A lysine projects from the first helix of the target, a WYL domain-containing protein, one turn away from a glutamate. Beyond this charged pair, the binding site takes in a patch of leucines, two aspartates and several strands.

The target sequence is: MTAERLKRAILDRRCLTAWYRGTERRFALHALGLKADGTPAAFAFQYGGGTTTNLPARGEWRCFDLDQLADIQQNGDRWRTPPNYNLARQTCLAEILLSIPER

The starting design, an 84-residue minibinder, is: NNPGYYKNGQYIDPDEPPPSPAQKIRRFIMRIFLRIFVALDRMIEALERIARRFAPLARIARRLARILRRIIEPLERIYDRLFN

A model of the two together, with the target as the first chain:
């Protein structure tokens, strides 16, 4: 999966399934950018899939390193933007290159 | 192994290992491609806005937007060869 496909998923509001550090994750990708150290990363709302610990039932905001996402596929799940979506307060991305607008 | 997450308004990254030298190079190249793809998308959107807003410039703006769209495809193929 290319960076272009991640960009399209944001623009088209398409939920994704991908492997990350050995577990399959289901998430709604809300922003792409760079961490403070320059690492390309995705700010995403994970609503399903596995973790090494329990995922809260409501889901959780995650900071995925882009180079550790594998087998990225669109999954057809309903898009969701939780009400606590806040780009000004998030600390995953020091530089935001593309994002879902806040409303 | 979990990605970084938020708890009580604070960002927590409990399991991030340090990157190897190869991962640092890979991340640097990914960063360059990510910036290029976003910049091209923004340029195309601006040209398409110009084409809708300013009739005398519409033909040139749409032509430039088509050229930029044609550049994205080979860049995607190069990215895929480097990272897949």
């Amino acid at each position: 999966m290319t960076a272009e496909r991640l960009k399209r998923a944001i623009l088209d509001r398409r939920c994704l399934t991908a492997w990350y550090r050995g577990t399959e994750r289901r998430f709604a990708l809300h922003a792409l950018g760079l961490k403070a150290d320059g690492t390309p990363a995705a700010f995403a709302f994970q609503y399903g899939g596995g973790t090494t610990t329990n995922l809260p039932a409501r889901g959780e905001w995650r900071c995925f390193d882009l180079d550790q996402l594998a087998d990225i596929q669109q999954n057809g799940d309903r898009w969701r933007t939780p009400p606590n979506y806040n780009l000004a307060r998030q600390t995953c991305l020091a530089e935001i290159l593309l994002s879902i607008p806040e409303r | 192994n979990n990605p970084g997450y938020y708890k009580n308004g604070q960002y927590i990254d409990p399991d991030e290992p340090p990157p190897s030298p190869a991962q640092k190079i890979r991340r640097f190249i990914m960063r360059i491609f990510l910036r290029i793809f976003v910049a091209l998308d923004r340029m195309i959107e601006a040209l398409e806005r110009i084409a809708r807003r300013f009739a005398p410039l519409a033909r040139i703006a749409r032509r430039l937007a088509r050229i930029l769209r044609r550049i994205i495809e080979p860049l995607e193929r190069i990215y895929d060869r480097l990272f897949n």

Every structure and every effect on binding described here comes from computation, not measurement. Each trial alters the parent, meaning the best design so far.

## Trial 1

What does R31L/R35Q/E76D do to the starting design?

It is predicted to weaken binding greatly. In the parent, binder Arg31 lies against target Leu34 and hydrogen-bonds to the Gly38 backbone, binder Arg35 forms a salt bridge with target Glu95, and binder Glu76 touches the like-charged target Glu4. The variant cannot be placed reliably, and no single substitution can be blamed.

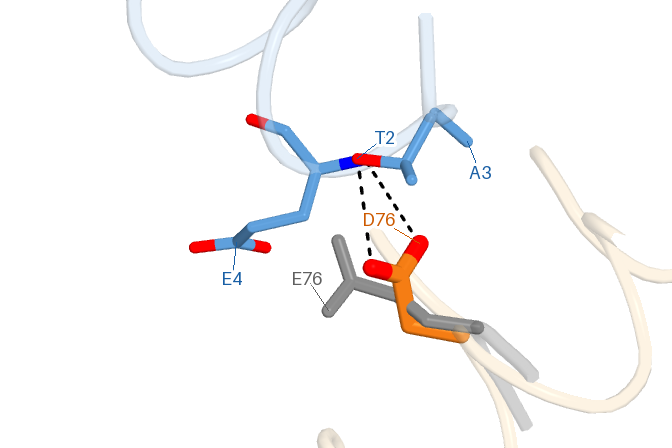
E76D near target Thr2, Ala3 and Glu4, with the old side chain gray, the new one orange and target residues blue. Only one of the repeated predictions is pictured each time, with dashes for its possible hydrogen bonds; only those that persist from model to model count as bonds in the text.

## Trial 2

What comes of Q10N, in the binder's second strand?

Predicted binding is essentially unchanged. Binder Gln10 has no steady partner, and the shorter asparagine only grazes target Thr91, suggesting a peripheral position. Binder Phe37 loses its contact with target Glu4. The parent stays.

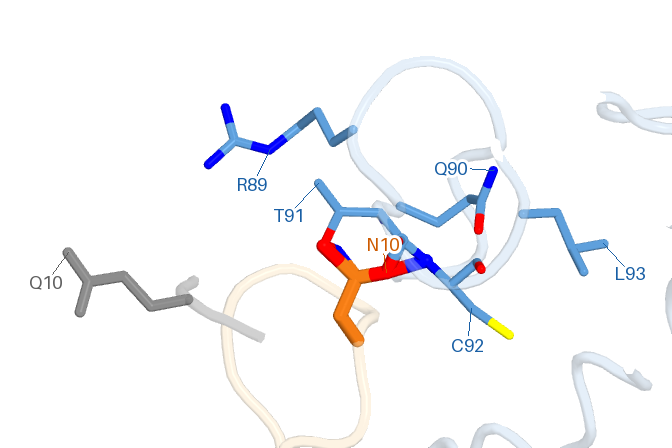
Q10N beside target Gln90, Thr91 and Cys92, with the old binder laid onto the new pose.

## Trial 3

How does the charge reversal E45R fare?

It leaves predicted binding about the same and is not kept. Glu45, on the binder's first helix, makes no lasting contact, and arginine just brushes target Leu11, finding no charged partner. Binder Arg31 gains packing against target Gly38, without evident benefit.

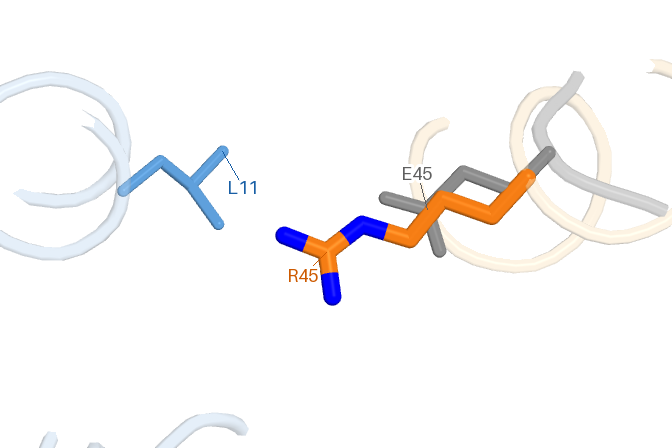
E45R beside target Leu11.

## Trial 4

What happens when R27K exchanges one positive side chain for another?

The substitution is predicted to weaken binding. Arg27, on the binder's first helix, rests on target Thr39 and Pro40 and forms salt bridges with target Asp65 and Asp67. The lysine variant has no dependable bound model. Charge alone seems insufficient, perhaps because arginine's broad guanidinium group engages two carboxylates more readily than lysine's single amine.

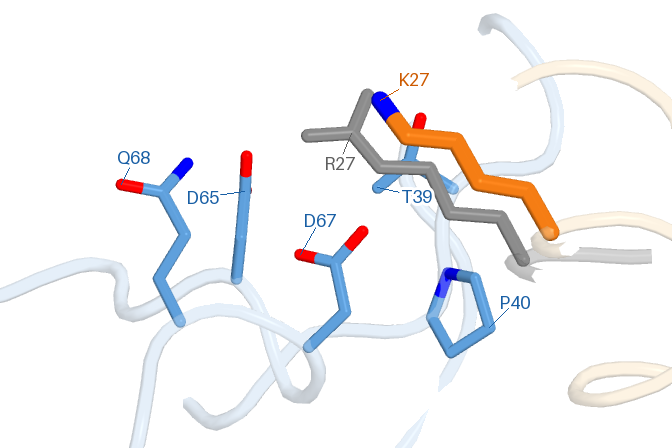
R27K among target Thr39, Pro40, Asp65 and Asp67.

## Trial 5

What follows from trimming a first-helix arginine with R31A?

This is predicted to strengthen binding, and the variant becomes the parent. Alanine gives up the hydrogen bond to the backbone of target Gly38 but still touches target Leu34, while binder Phe37 loses contact with target Glu4. A methyl group may be all this nonpolar spot needs, and alanine favors a helix without confining a long, charged side chain.

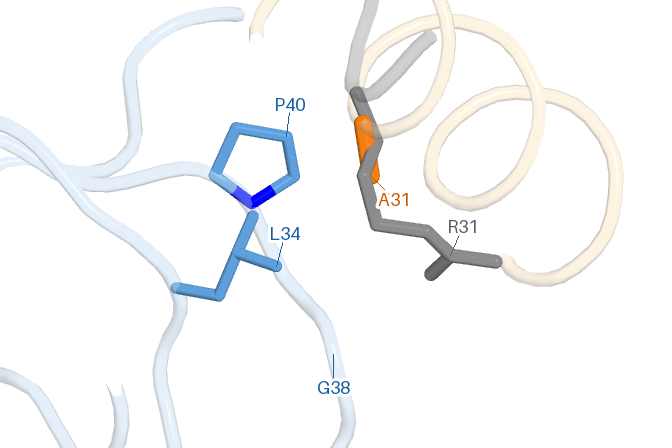
R31A beside target Leu34, Gly38 and Pro40.

## Trial 6

How does the first helix take R27E/L34W/R35M?

Together they are predicted to weaken binding severely, leaving no trustworthy pose. In the parent, binder Arg27 pairs with target Asp65 and Asp67, binder Leu34 and Arg35 both touch target Leu97, and Arg35 also pairs with target Glu95. Glutamate probably repels the aspartates, tryptophan may crowd the interface, and methionine cannot form a salt bridge, but their shares are unknown.

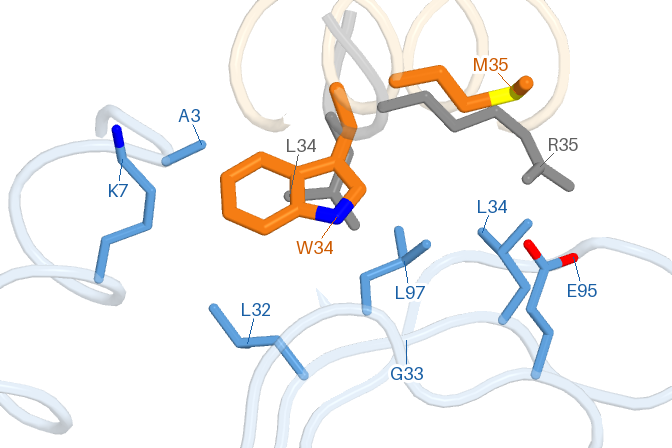
L34W/R35M laid onto the parent's pose, near target Lys7, Leu34, Glu95 and Leu97.

## Trial 7

What does a small polar side chain do in R27S?

It is predicted to weaken binding. Serine only skims target Thr39, Pro40 and Asp67, and both of arginine's salt bridges disappear. New contacts from binder Tyr6 to target Thr91 and from binder Tyr79 to target Ala3 apparently fail to compensate, so Arg27 stays.

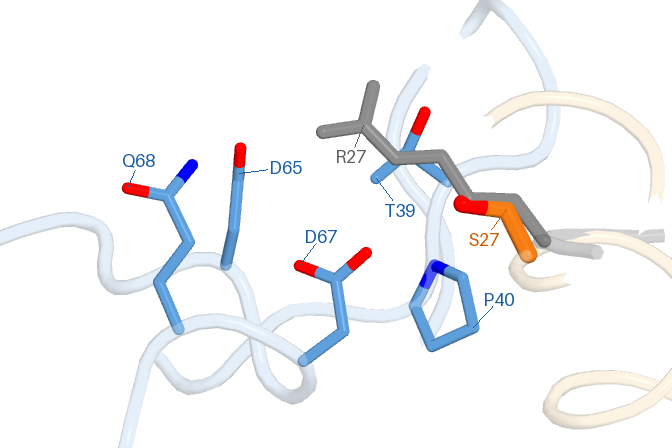
R27S facing target Thr39, Pro40, Asp65 and Asp67.

## Trial 8

What is the effect of D13S/V38A, in a loop and the first helix?

The pair is predicted to strengthen binding greatly and is carried forward. Serine drops the salt bridge from binder Asp13 to target Lys35, while Ala38 keeps valine's contact with target Leu97. Binder Leu34 trades target Leu97 for Pro40, binder Tyr79 and Asn84 meet target Ala3 and Met1 respectively, and binder Asp41 no longer sits near the like-charged target Glu4. The smaller alanine may let the helix settle more comfortably, though neither substitution is tested alone.

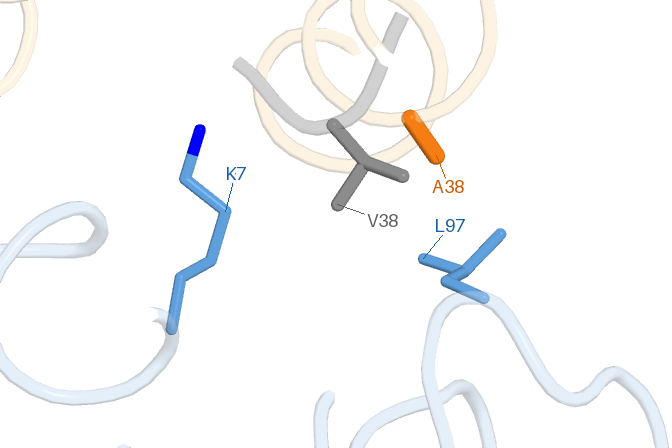
V38A beside target Lys7 and Leu97.

## Trial 9

How does removing a first-helix charge with D41S turn out?

The change is predicted to weaken binding and is discarded. Binder Asp41 forms a salt bridge with target Lys7, which serine scarcely reaches. A neutral hydroxyl is probably a poor replacement for a carboxylate opposite this lysine.

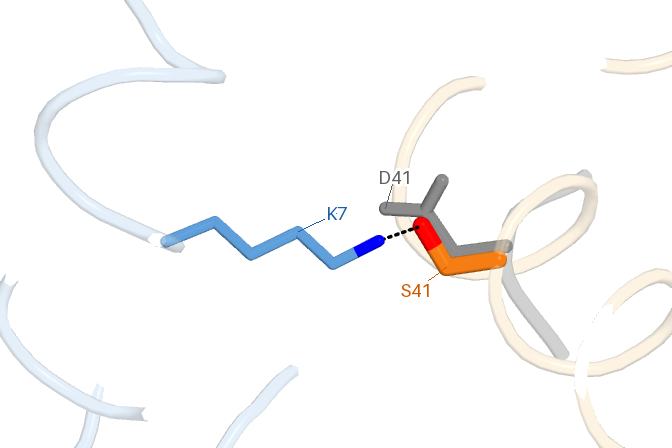
D41S opposite target Lys7.

## Trial 10

What does F37M/E45R/I72L do across the two helices?

The combination is predicted to strengthen binding and becomes the parent. Binder Phe37 touches target Ala3, whereas Met37 has no steady partner. Binder Arg45 brushes target Leu11 and Leu98, and binder Leu72 grazes target Lys7, both from positions previously without stable contact.

Elsewhere, binder Met30 gains packing against target Leu66 and binder Asp80 hydrogen-bonds to the backbone of target Ala3, while binder Asn84 loses its packing against target Met1. The benefit may be indirect. E45R alone makes little difference in trial 3, and the other two are not isolated.

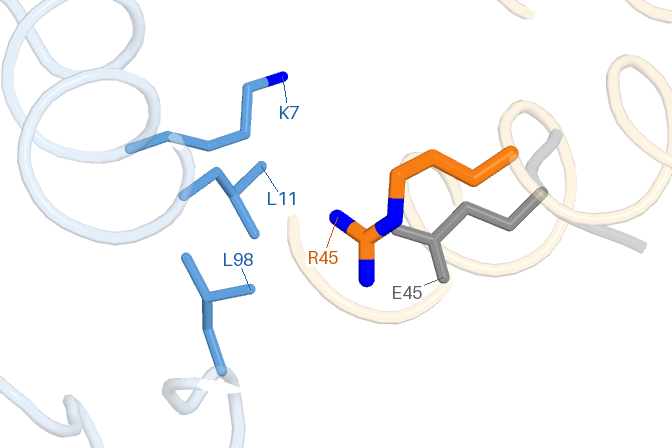
E45R near target Lys7, Leu11 and Leu98.

## Trial 11

What happens with Y6H, in the first strand?

Predicted binding holds about level, and the parent is retained. Binder Tyr6 lies against target Phe43 and Trp61, pairs backbone to backbone with Trp61, and hydrogen-bonds to target Thr91 and Cys92. Histidine makes only glancing contact with target Thr53, Glu60 and Arg62. The contacts do not explain why this loss costs so little.

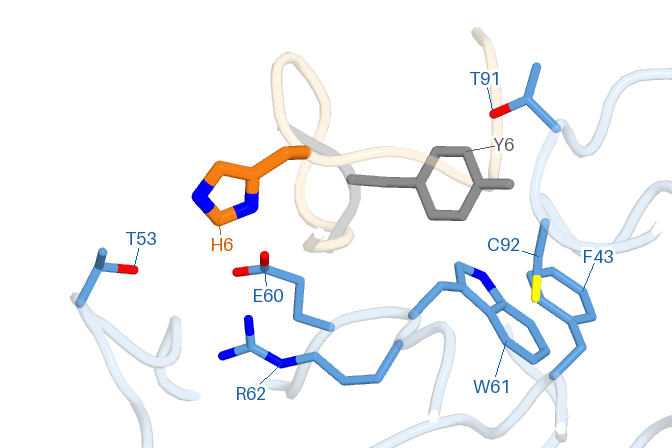
Y6H among target Phe43, Glu60, Trp61, Arg62 and Thr91.

## Trial 12

Where does L34K/E76I lead?

It is predicted to weaken binding sharply, and no convincing complex emerges. In the parent, binder Leu34 rests on target Pro40, and binder Glu76 forms a salt bridge with target Lys7 despite lying near target Glu4. Lysine brings charge to a nonpolar contact, and isoleucine removes charge from a polar one. Either or both could be responsible.

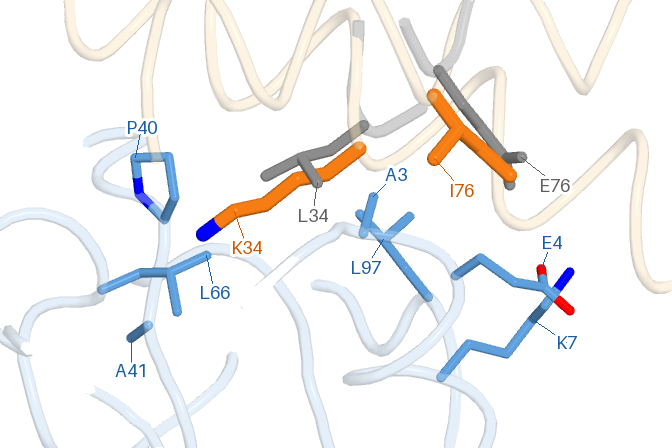
L34K/E76I laid onto the parent's pose, near target Glu4, Lys7, Pro40 and Leu66.

## Trial 13

What results from R27I/E76D?

These substitutions are predicted to weaken binding greatly. Binder Ile27 keeps only the contact with target Thr39, giving up the salt bridges to Asp65 and Asp67. Binder Asp76 loses target Lys7 and lies against the like-charged Glu4, hydrogen-bonding to its backbone. The binder shifts, and its Asp80 loses the hydrogen bond to target Ala3. Lost charge pairing on both helices is a plausible cause.

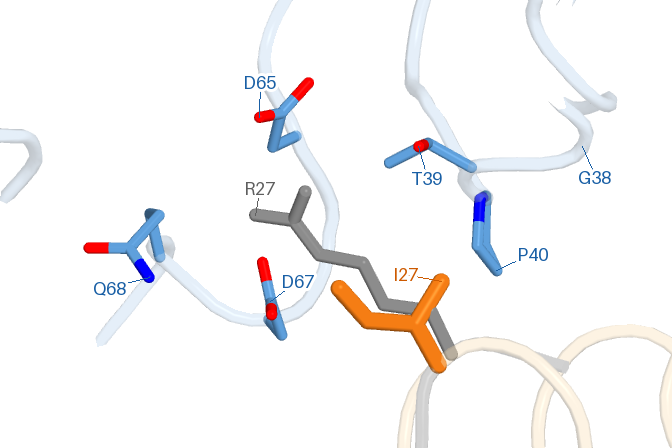
R27I beside target Thr39, Pro40, Asp65 and Asp67.

## Trial 14

How does the binder's N-terminal end respond to N2T/G4P?

Little changes in predicted binding, and neither substitution is kept. Binder Asn2 lightly touches target Tyr20, Arg25 and Arg62, while threonine has no regular contact. Binder Gly4 shares a backbone hydrogen bond with target Cys63, whereas proline, which lacks an amide hydrogen, merely skims Arg62 and Cys63. That bond appears dispensable here.

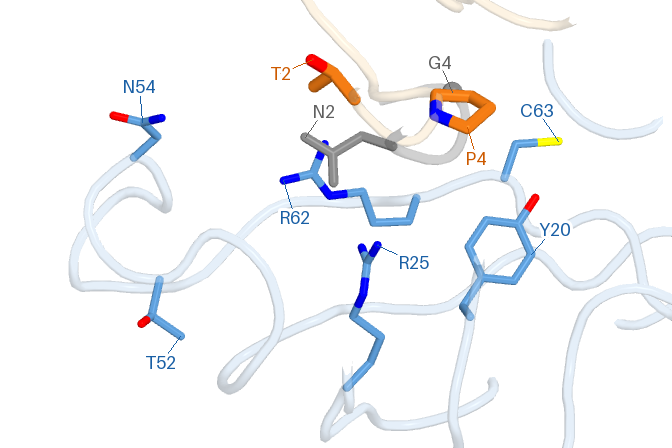
N2T/G4P near target Tyr20, Arg25, Arg62 and Cys63.

## Trial 15

What about R26N, on the first helix?

Binding is predicted to stay much the same, so the parent stands. Binder Arg26 only just reaches target Asp67, and asparagine makes no steady contact. Unlike its neighbor Arg27, it seems to contribute little at the acidic patch.

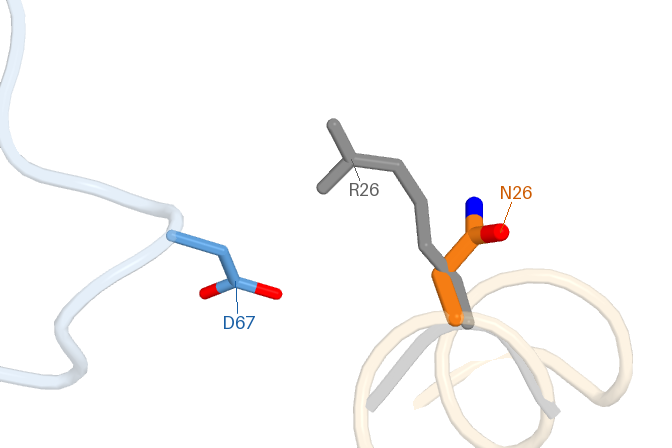
R26N near target Asp67.

## Trial 16

What happens when E16T/D41Y/E76D replaces three acidic residues?

The set is predicted to weaken binding by a large margin. Binder Thr16 loses glutamate's salt bridge with target Arg21, and binder Tyr41 lies against target Leu11 instead of pairing with Lys7. Binder Asp76 keeps the salt bridge to target Lys7, still near Glu4. Binder Tyr5, Met30 and Arg35 also lose packing against target Arg62, Leu66 and Glu95, respectively. The broken salt bridges may explain the decline, but the effects cannot be separated.

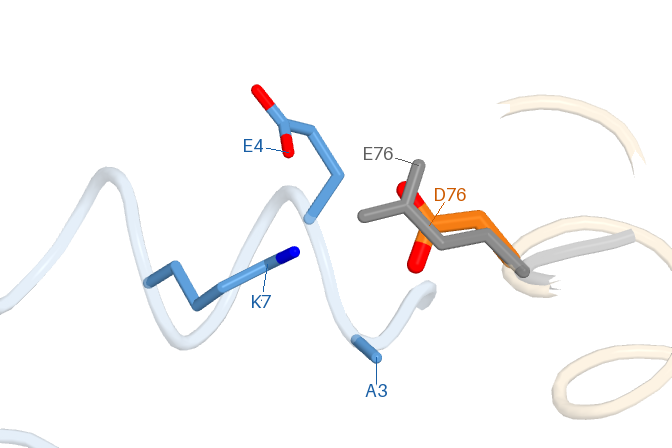
E76D beside target Ala3, Glu4 and Lys7.

## Trial 17

How do the aliphatic side chains of Y6L/R35I fare?

They leave predicted binding roughly unchanged and are not adopted. Binder Leu6 still touches target Trp61 but loses tyrosine's other contacts. Binder Ile35 gives up the salt bridge to target Glu95, stays against target Leu34 and adds Leu97. Nonpolar packing may offset the losses, or those interactions may matter little.

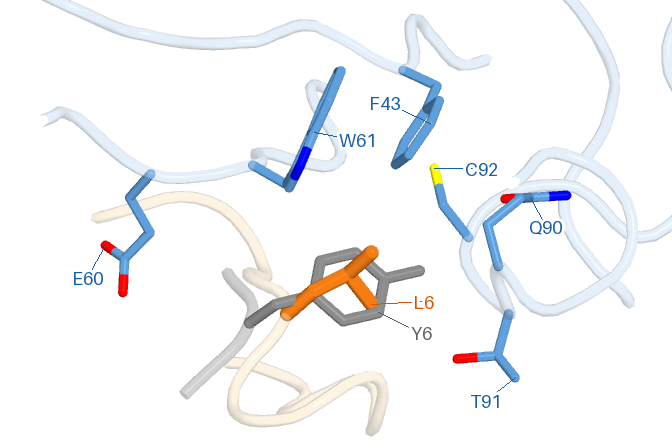
Y6L among target Phe43, Trp61, Thr91 and Cys92.

## What the target wants

The best design is that of trial 10, which carries D13S/R31A/F37M/V38A/E45R/I72L and is predicted to bind far more strongly than the starting design.

Its sequence is: NNPGYYKNGQYISPDEPPPSPAQKIRRFIMAIFLRIMAALDRMIRALERIARRFAPLARIARRLARILRRILEPLERIYDRLFN

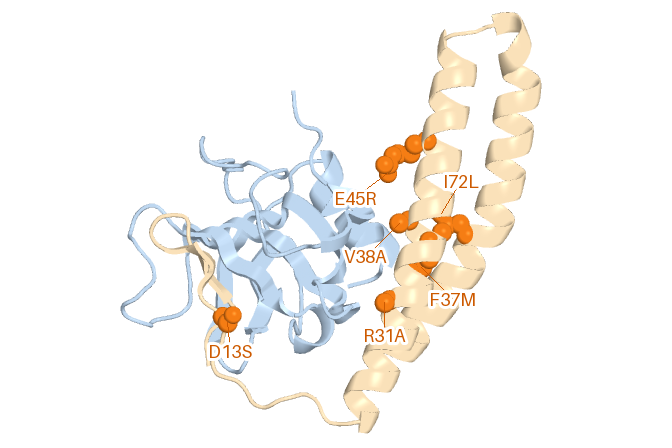
The final complex, with the target pale blue, the binder pale orange and side chains that differ from the start as orange spheres.

The predictions most clearly favor two charged binder residues: arginine at 27, spanning target Asp65 and Asp67, and aspartate at 41, facing target Lys7. Binder Glu76, which also pairs with that lysine, and binder Leu34, against target Pro40, look worth keeping, although they are only changed alongside other positions.

Opposite target Leu34 and Leu97, the predictions favor small nonpolar side chains: alanine at binder position 31 and, together with Ser13, at 38. Binder Met37, Arg45 and Leu72 are favored as a group. The binder's first strand runs along target Trp61 to Cys63 yet tolerates substitution, so a wealth of contacts need not make a residue essential.

The changes to avoid, on these predictions, are replacing binder Arg27, even with lysine, and removing the carboxylate at 41. Less certainly, they include putting bulk or charge at binder position 34 and shortening or neutralizing Glu76.